# Minibinder variants against a bacterial DUF1905 domain-containing protein

Target, a bacterial DUF1905 domain-containing protein: MRFEFTAPLWEWSARAEWFFVTVPDEASADIREIPRPPRGFGSVRVSVRVGGSSWTTSIFPDSTVGCYVLPIKKAVRVAEGLAEGGEVAVSLTVLDL

Starting binder: QASRADLRELIRVARTLIRRGLRQEALVEGLKRALKIADTEPGEELTDLILDFMFYKQTPAQKRMGRRRLRGFIARVEAMQ

The predicted pose of the binder on its target:
């Protein structure tokens, strides 16, 4: 199951080099309802494409806002020229169904 | 993929997290160390474990599960050597 969205890149706290995008409310709700085996504390394995970069990672439920957050590793940020506050177009496919 | 030195570092991070009771300060420091090795399979695994715990509310049961997960990680990485 595949999701596409655009979201701003943000840095987690003042801890430098920890960058994320928030999966929007509707996509997060849809992902939450996908039947799948339990994993971790609710993390979801995903395949991600941003521009010309593709990788696999996990998204993590942020209990304070009810959305998933997606870490954007440095190699992708550099390769795609991503900057804090910039909009990131994401294609996300849920794995391990 | 991961060097033996990288594997030993990941084990040290996981052990420190267990010893320090998964406290926020330990999680942040452990994440910084694990991210340096995140381009390896065990480094990515430990990073996921730390992030999973950081974004979830920490009840006593979740702390016990987190420590169990970290001990399992240590055992798997030790078997790689």
């Amino acid at each position: 199951m595949r999701f596409e969205f655009t979201a701003p890149l943000w840095e987690w706290s003042a801890r430098a080099e920890w960058f994320f995008v928030t999966v929007p409310d509707e996509a997060s709700a849809d992902i939450r309802e996908i039947p799948r085996p339990p994993r971790g504390f609710g993390s979801v394995r995903v395949s991600v494409r941003v521009g010309g970069s593709s990788w696999t990672t996990s998204i993590f439920p942020d209990s304070t806002v009810g959305c998933y957050v997606l870490p954007i590793k440095k190699a992708v940020r550099v390769a795609e020229g991503l900057a804090e506050g910039g909009e990131v177009a994401v294609s996300l496919t849920v794995l391990d169904l | 993929q991961a060097s033996r030195a990288d594997l030993r570092e990941l084990i040290r991070v996981a052990r420190t997290l267990i010893r320090r009771g998964l406290r926020q300060e330990a999680l942040v420091e452990g994440l910084k160390r694990a991210l340096k090795i995140a381009d390896t399979e065990p480094g990515e695994e430990l990073t996921d474990l730390i992030l999973d715990f950081m974004f979830y509310k920490q009840t006593p049961a979740q702390k016990r599960m987190g420590r169990r997960r970290l001990r399992g990680f240590i055992a798997r990485v030790e078997a790689m050597q």

All structures and effects on binding described here were predicted by computation rather than measured.

1. The Y56Q variant was predicted to engage the target more strongly than the starting binder did, and became the best design so far. The starting binder could not be placed reliably on the target. In the variant, binder loop residue Q56 lay against target F41 and hydrogen-bonded to the backbone of target P61. A flexible amide may reach that backbone more easily than a bulky ring.

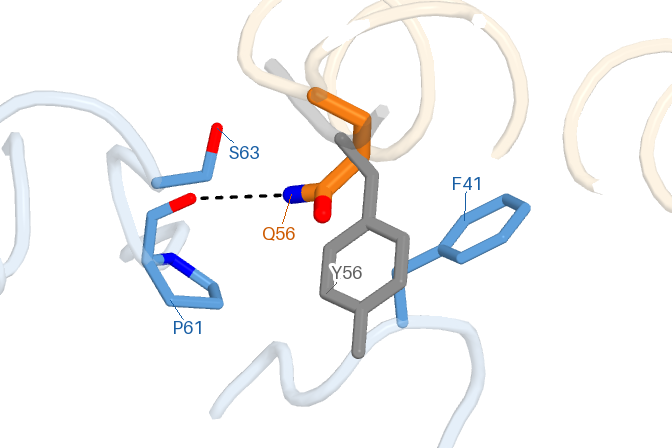
Y56Q with target F41, P61 and S63, showing the old side chain in gray, the new one in orange and target residues in blue. In every panel, a dashed line is a polar contact in that particular model; the discussion ignores those that don't recur across predictions.

2. After D52S, the binder showed a loss in predicted affinity relative to the best design so far. In binder helix 3, D52 had contacted target G40, F41 and F60 and hydrogen-bonded to the F41 backbone. Serine kept only a contact with F41, probably being too short to make the bond. D52 stayed.

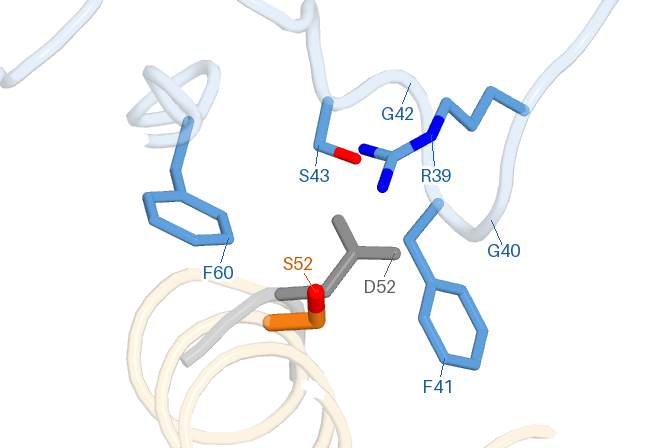
D52S with target R39 to S43 and F60.

3. D52Y was computed to destabilize binding and was dropped. The variant had no reliable placement, so its contacts could not be read. A large ring is plausibly a poor substitute for a compact carboxylate that accepts a hydrogen bond from the target's F41 loop.

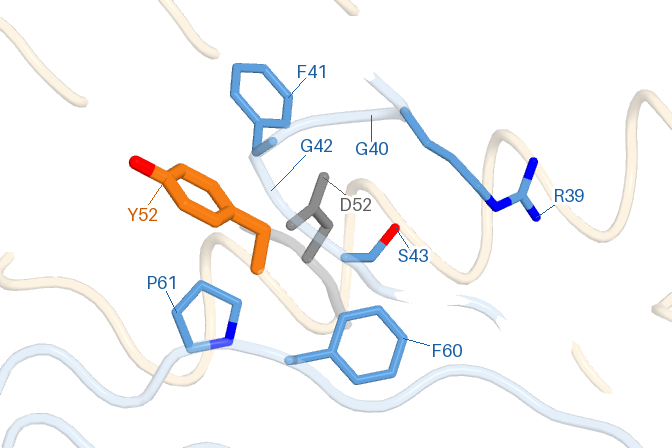
D52Y with target R39 to S43, F60 and P61.

4. The predicted consequence of F55R was greatly weakened binding, and F55 was retained. This helix 3 residue had nestled among target W12, F20, D62 and V69, with its backbone hydrogen-bonded to target S63. Arginine left the complex without a dependable model, perhaps because burying a charge among mostly nonpolar side chains is costly.

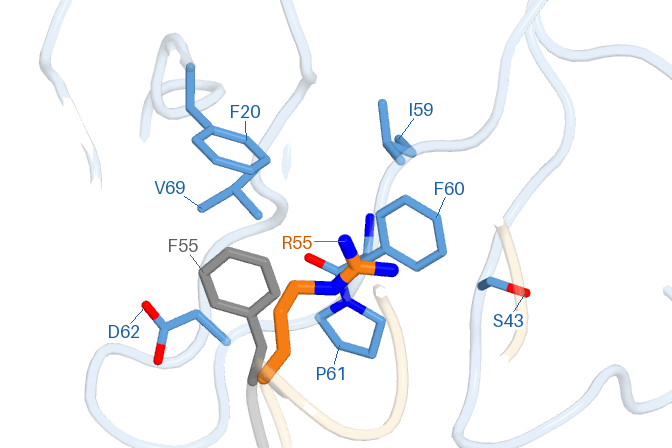
F55R laid onto the earlier design's pose, with target residues including F20, F60, D62 and V69.

5. For the E44Y variant, modelled binding deteriorated, so E44 stayed. The helix 3 glutamate had formed a salt bridge with target R45, whereas tyrosine only grazed target T56, T57 and S58. This trial alone could not separate the cost of losing the charge from that of adding a ring.

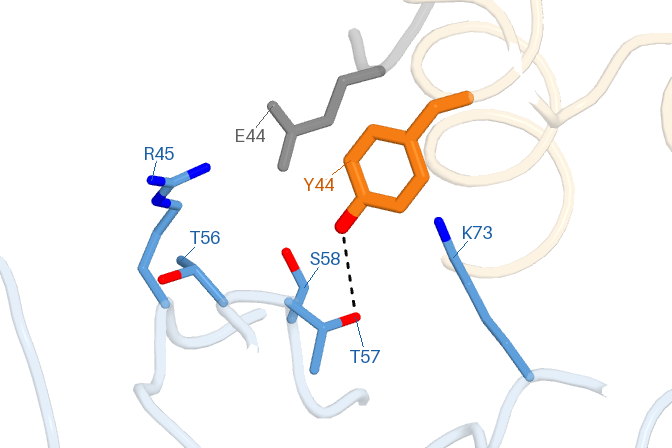
E44Y with target R45, T56, T57, S58 and K73.

6. The R69W variant was predicted to hold the target less strongly than the best design so far did, and was set aside. In binder helix 4, R69 had rested against target G40, but tryptophan found no consistent partner. The broad indole may have fitted poorly beside this loop.

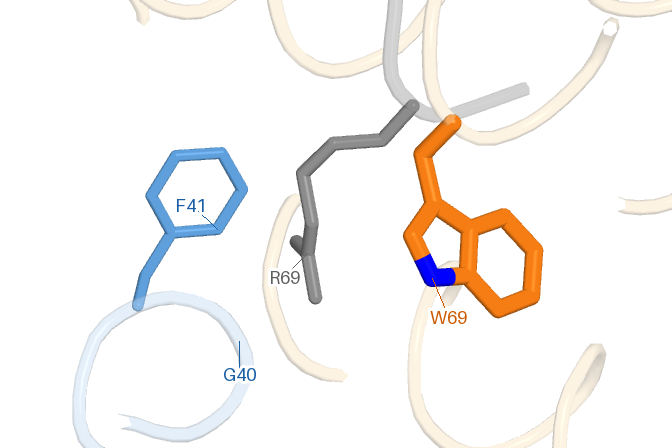
R69W with target G40 and F41.

7. After D52L, predicted affinity fell, and aspartate was again retained. The variant's position on the target was uncertain. Leucine is branched like aspartate, but its side chain cannot hydrogen-bond to the target F41 backbone. Together with serine and tyrosine, it suggested that this site needs both the reach and the polarity of the carboxylate.

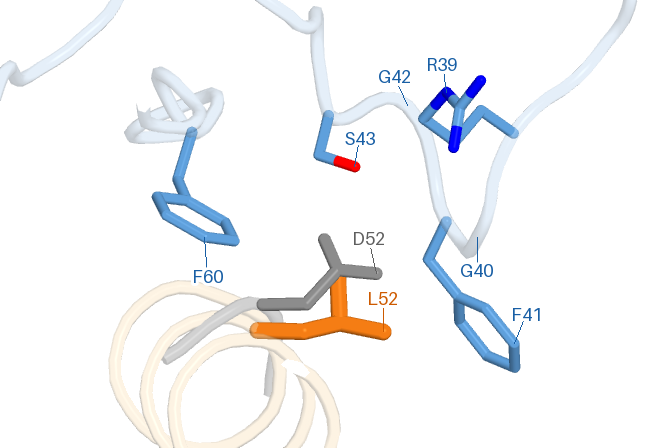
D52L with target R39 to S43 and F60.

8. G66M was computed to stabilize binding and was carried forward. Glycine in helix 4 had made only glancing contact with target F41, while methionine settled against it. The flexible, nonpolar side chain probably covered aromatic surface that glycine had left open.

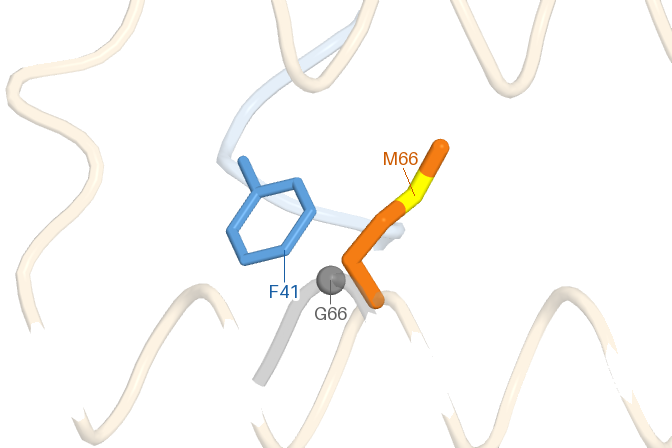
G66M with target F41.

9. The expected consequence of Q62L was weakened binding, so Q62 remained. Both residues met target F41 from helix 4. Elsewhere, hydrogen bonds appeared from binder D52 to target S43 and from the binder K57 backbone to target S63, while binder V28 and M65 lost contact with target W12 and G40, respectively. These mixed changes did not clearly explain the result.

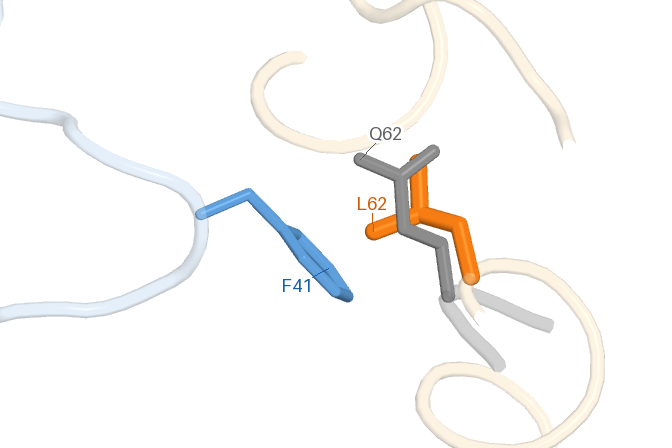
Q62L with target F41.

10. For the R69H variant, predicted binding improved greatly, making it the best design so far. Arginine had by now only brushed target G40 and F41, whereas histidine sat against both and hydrogen-bonded to the G40 backbone. Binder L31 and L51 gained contact with target W12, and binder D52 bonded to the target S43 backbone, although binder V28 left target W12 and binder M65 left target G40. A small polar ring seemed to fit this loop better than arginine or tryptophan.

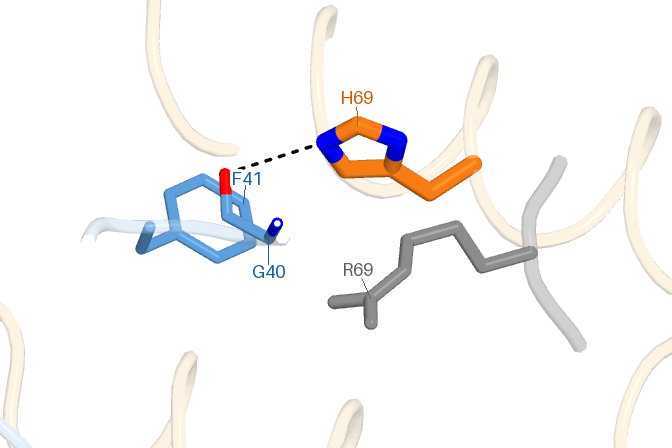
R69H with target G40 and F41.

11. The L51I variant was predicted to engage the target more strongly than the best design so far did, and was adopted. Leucine in helix 3 had contacted target W12, W18 and F60, and isoleucine kept the latter two. Binder F55 gained target W10, while binder D52 lost target G40. Branching nearer the backbone may have adjusted how the helix sat on the aromatic surface.

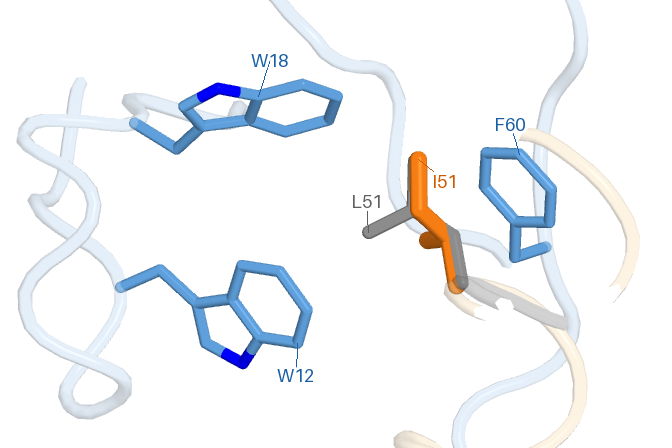
L51I with target W12, W18 and F60.

12. After E44Q, predicted affinity was about level with the best design so far, and the mutation was not kept. The salt bridge to target R45 gave way to a faint contact. This suggested that the charge pair contributed little, and that tyrosine had probably fared worse for some other reason.

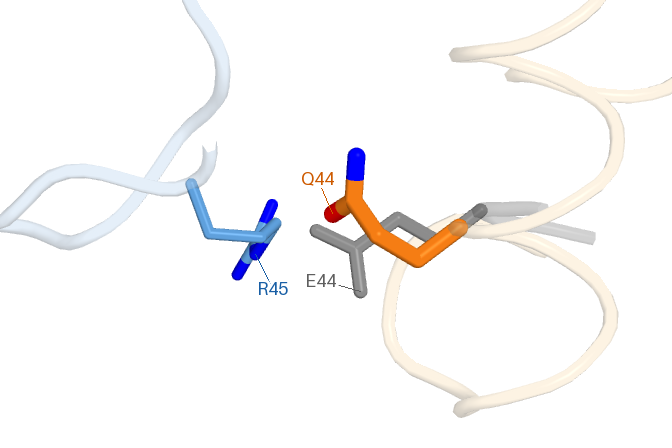
E44Q with target R45.

13. Q56H was modelled as destabilizing for binding and was discarded. Histidine still met target F41 but lacked the hydrogen bond to the target P61 backbone. Binder K57 and H69 also lost their packing against target S63 and G40, respectively. As with the original tyrosine, a ring seemed unable to reproduce glutamine's bonding geometry.

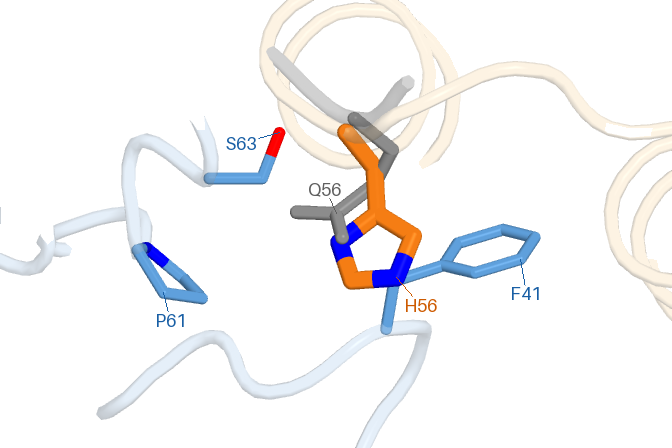
Q56H with target F41, P61 and S63.

14. The computed consequence of M65D was roughly preserved binding, and M65 stayed. Either side chain contacted target F41 from helix 4, although binder H69 no longer lay snugly against target G40 in the variant. Tolerance of such different chemistry suggested that position 65 was partly exposed.

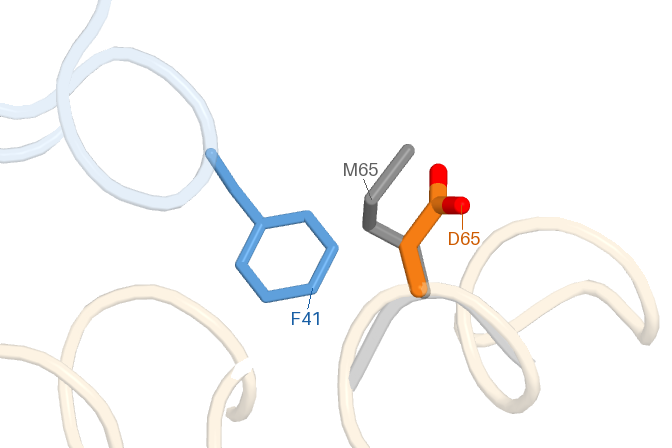
M65D with target F41.

15. For the Q62N variant, predicted binding persisted essentially unchanged, and Q62 was kept. The shorter amide still reached target F41, while binder K57 lost its packing against target S63. Since leucine had fared worse, polarity may matter more than length here.

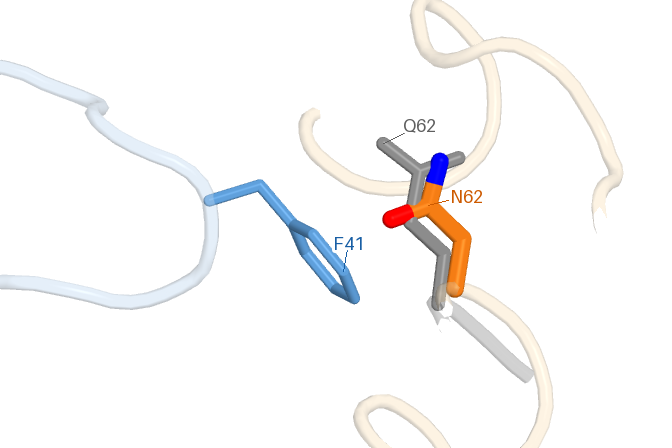
Q62N with target F41.

16. The D48W+D52L+Q56L variant was predicted to engage the target far less strongly than the best design so far did, and was rejected. In helix 3, D48 had formed salt bridges with target R39 and R45, hydrogen-bonded to target S58 and contacted target F60. Binder D52 had bonded to target F41 and S43, and binder Q56 to target P61. With all three replaced by hydrophobic residues, no trustworthy arrangement emerged. Loss of these polar links was a likely cause, but only D52L had been tried alone, so the shares of the other two were unknown.

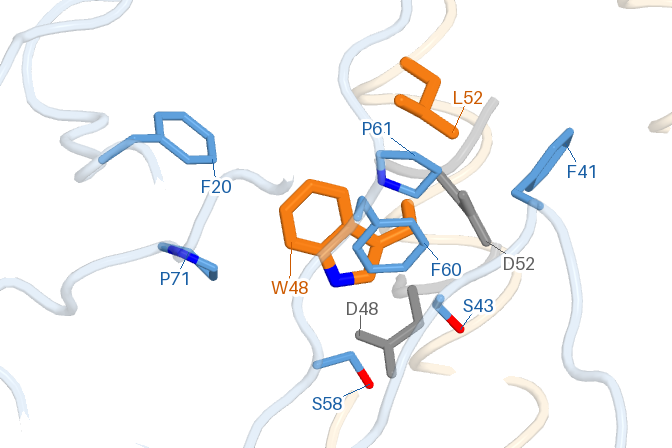
D48W+D52L with target residues including F41, S43, S58, F60 and P61.

17. After L35S+E44R+F53Y, the binder showed a gain in predicted affinity, and all three mutations were carried forward. S35 in helix 2 kept leucine's contact with target W18, and Y53 in helix 3 kept phenylalanine's contact with target F41. Binder R44 replaced the salt bridge with a like charge near target R45, which is normally unfavorable. Binder L31 gained contact with target W18, which may have helped, but no single mutation could be credited.

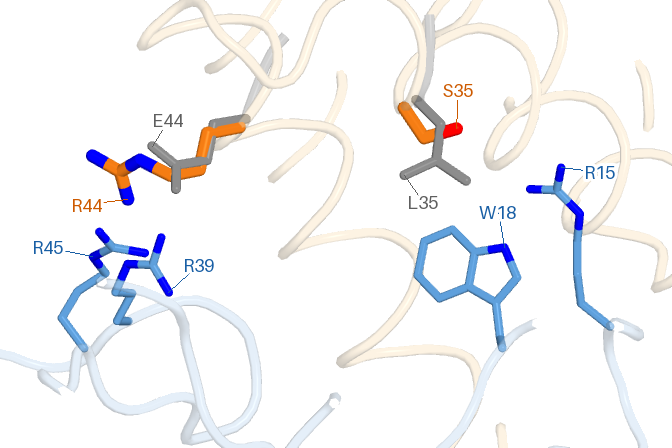
E44R+L35S with target R15, W18, R39 and R45.

18. M54R was computed to destabilize binding and was not adopted. Both side chains lay against target W12 from helix 3. Binder T47 and I51 gained contact with target W18 and F20, respectively, while binder S35 lost target W18. The contacts did not settle the cause, though uncharged methionine may suit this aromatic patch better.

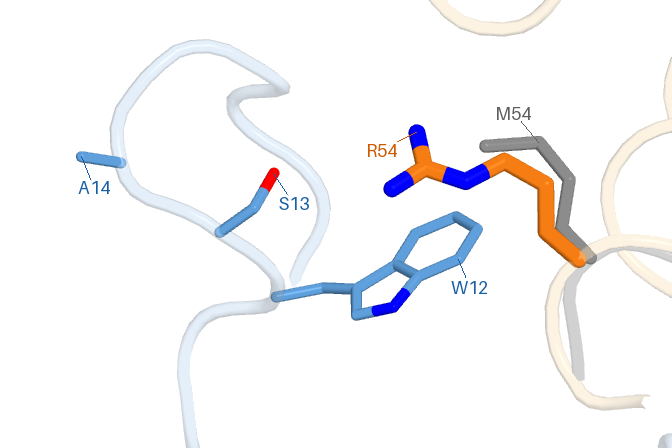
M54R with target W12, S13 and A14.

The best design overall came from trial 17 and carried L35S+E44R+L51I+F53Y+Y56Q+G66M+R69H. It had a confidently modelled interface and was predicted to bind far better than the starting binder.

Final binder: QASRADLRELIRVARTLIRRGLRQEALVEGLKRASKIADTEPGRELTDLIIDYMFQKQTPAQKRMMRRHLRGFIARVEAMQ

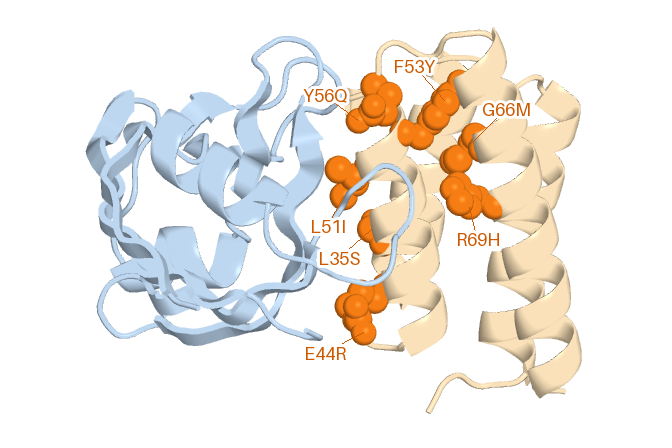
The final complex, with the target in pale blue, the binder in pale orange and side chains that differ from the start as orange spheres.

Overall, the predictions favored a binder that surrounded target F41 and hydrogen-bonded to the nearby backbone. Binder L49, Y53, Q62, M65 and M66 gathered around F41, with methionine preferred to glycine at 66 and an amide to leucine at 62. The preferred backbone partners were aspartate at 52 for target F41 and S43, glutamine at 56 for target P61, and histidine at 69 for target G40. Binder D48 added polar links to target R39 and S58, though it was never varied alone.

On the target's aromatic surface of W10, W12, W18, F20 and F60, the predictions favored nonpolar binder side chains: isoleucine at 51, methionine at 54 and especially phenylalanine at 55. Binder position 65 tolerated a charge, and the salt bridge from 44 appeared dispensable. The choices predicted to be worth avoiding were arginine at 54 or 55, serine, leucine or tyrosine at 52, tyrosine or histidine at 56, tyrosine at 44 and tryptophan at 69.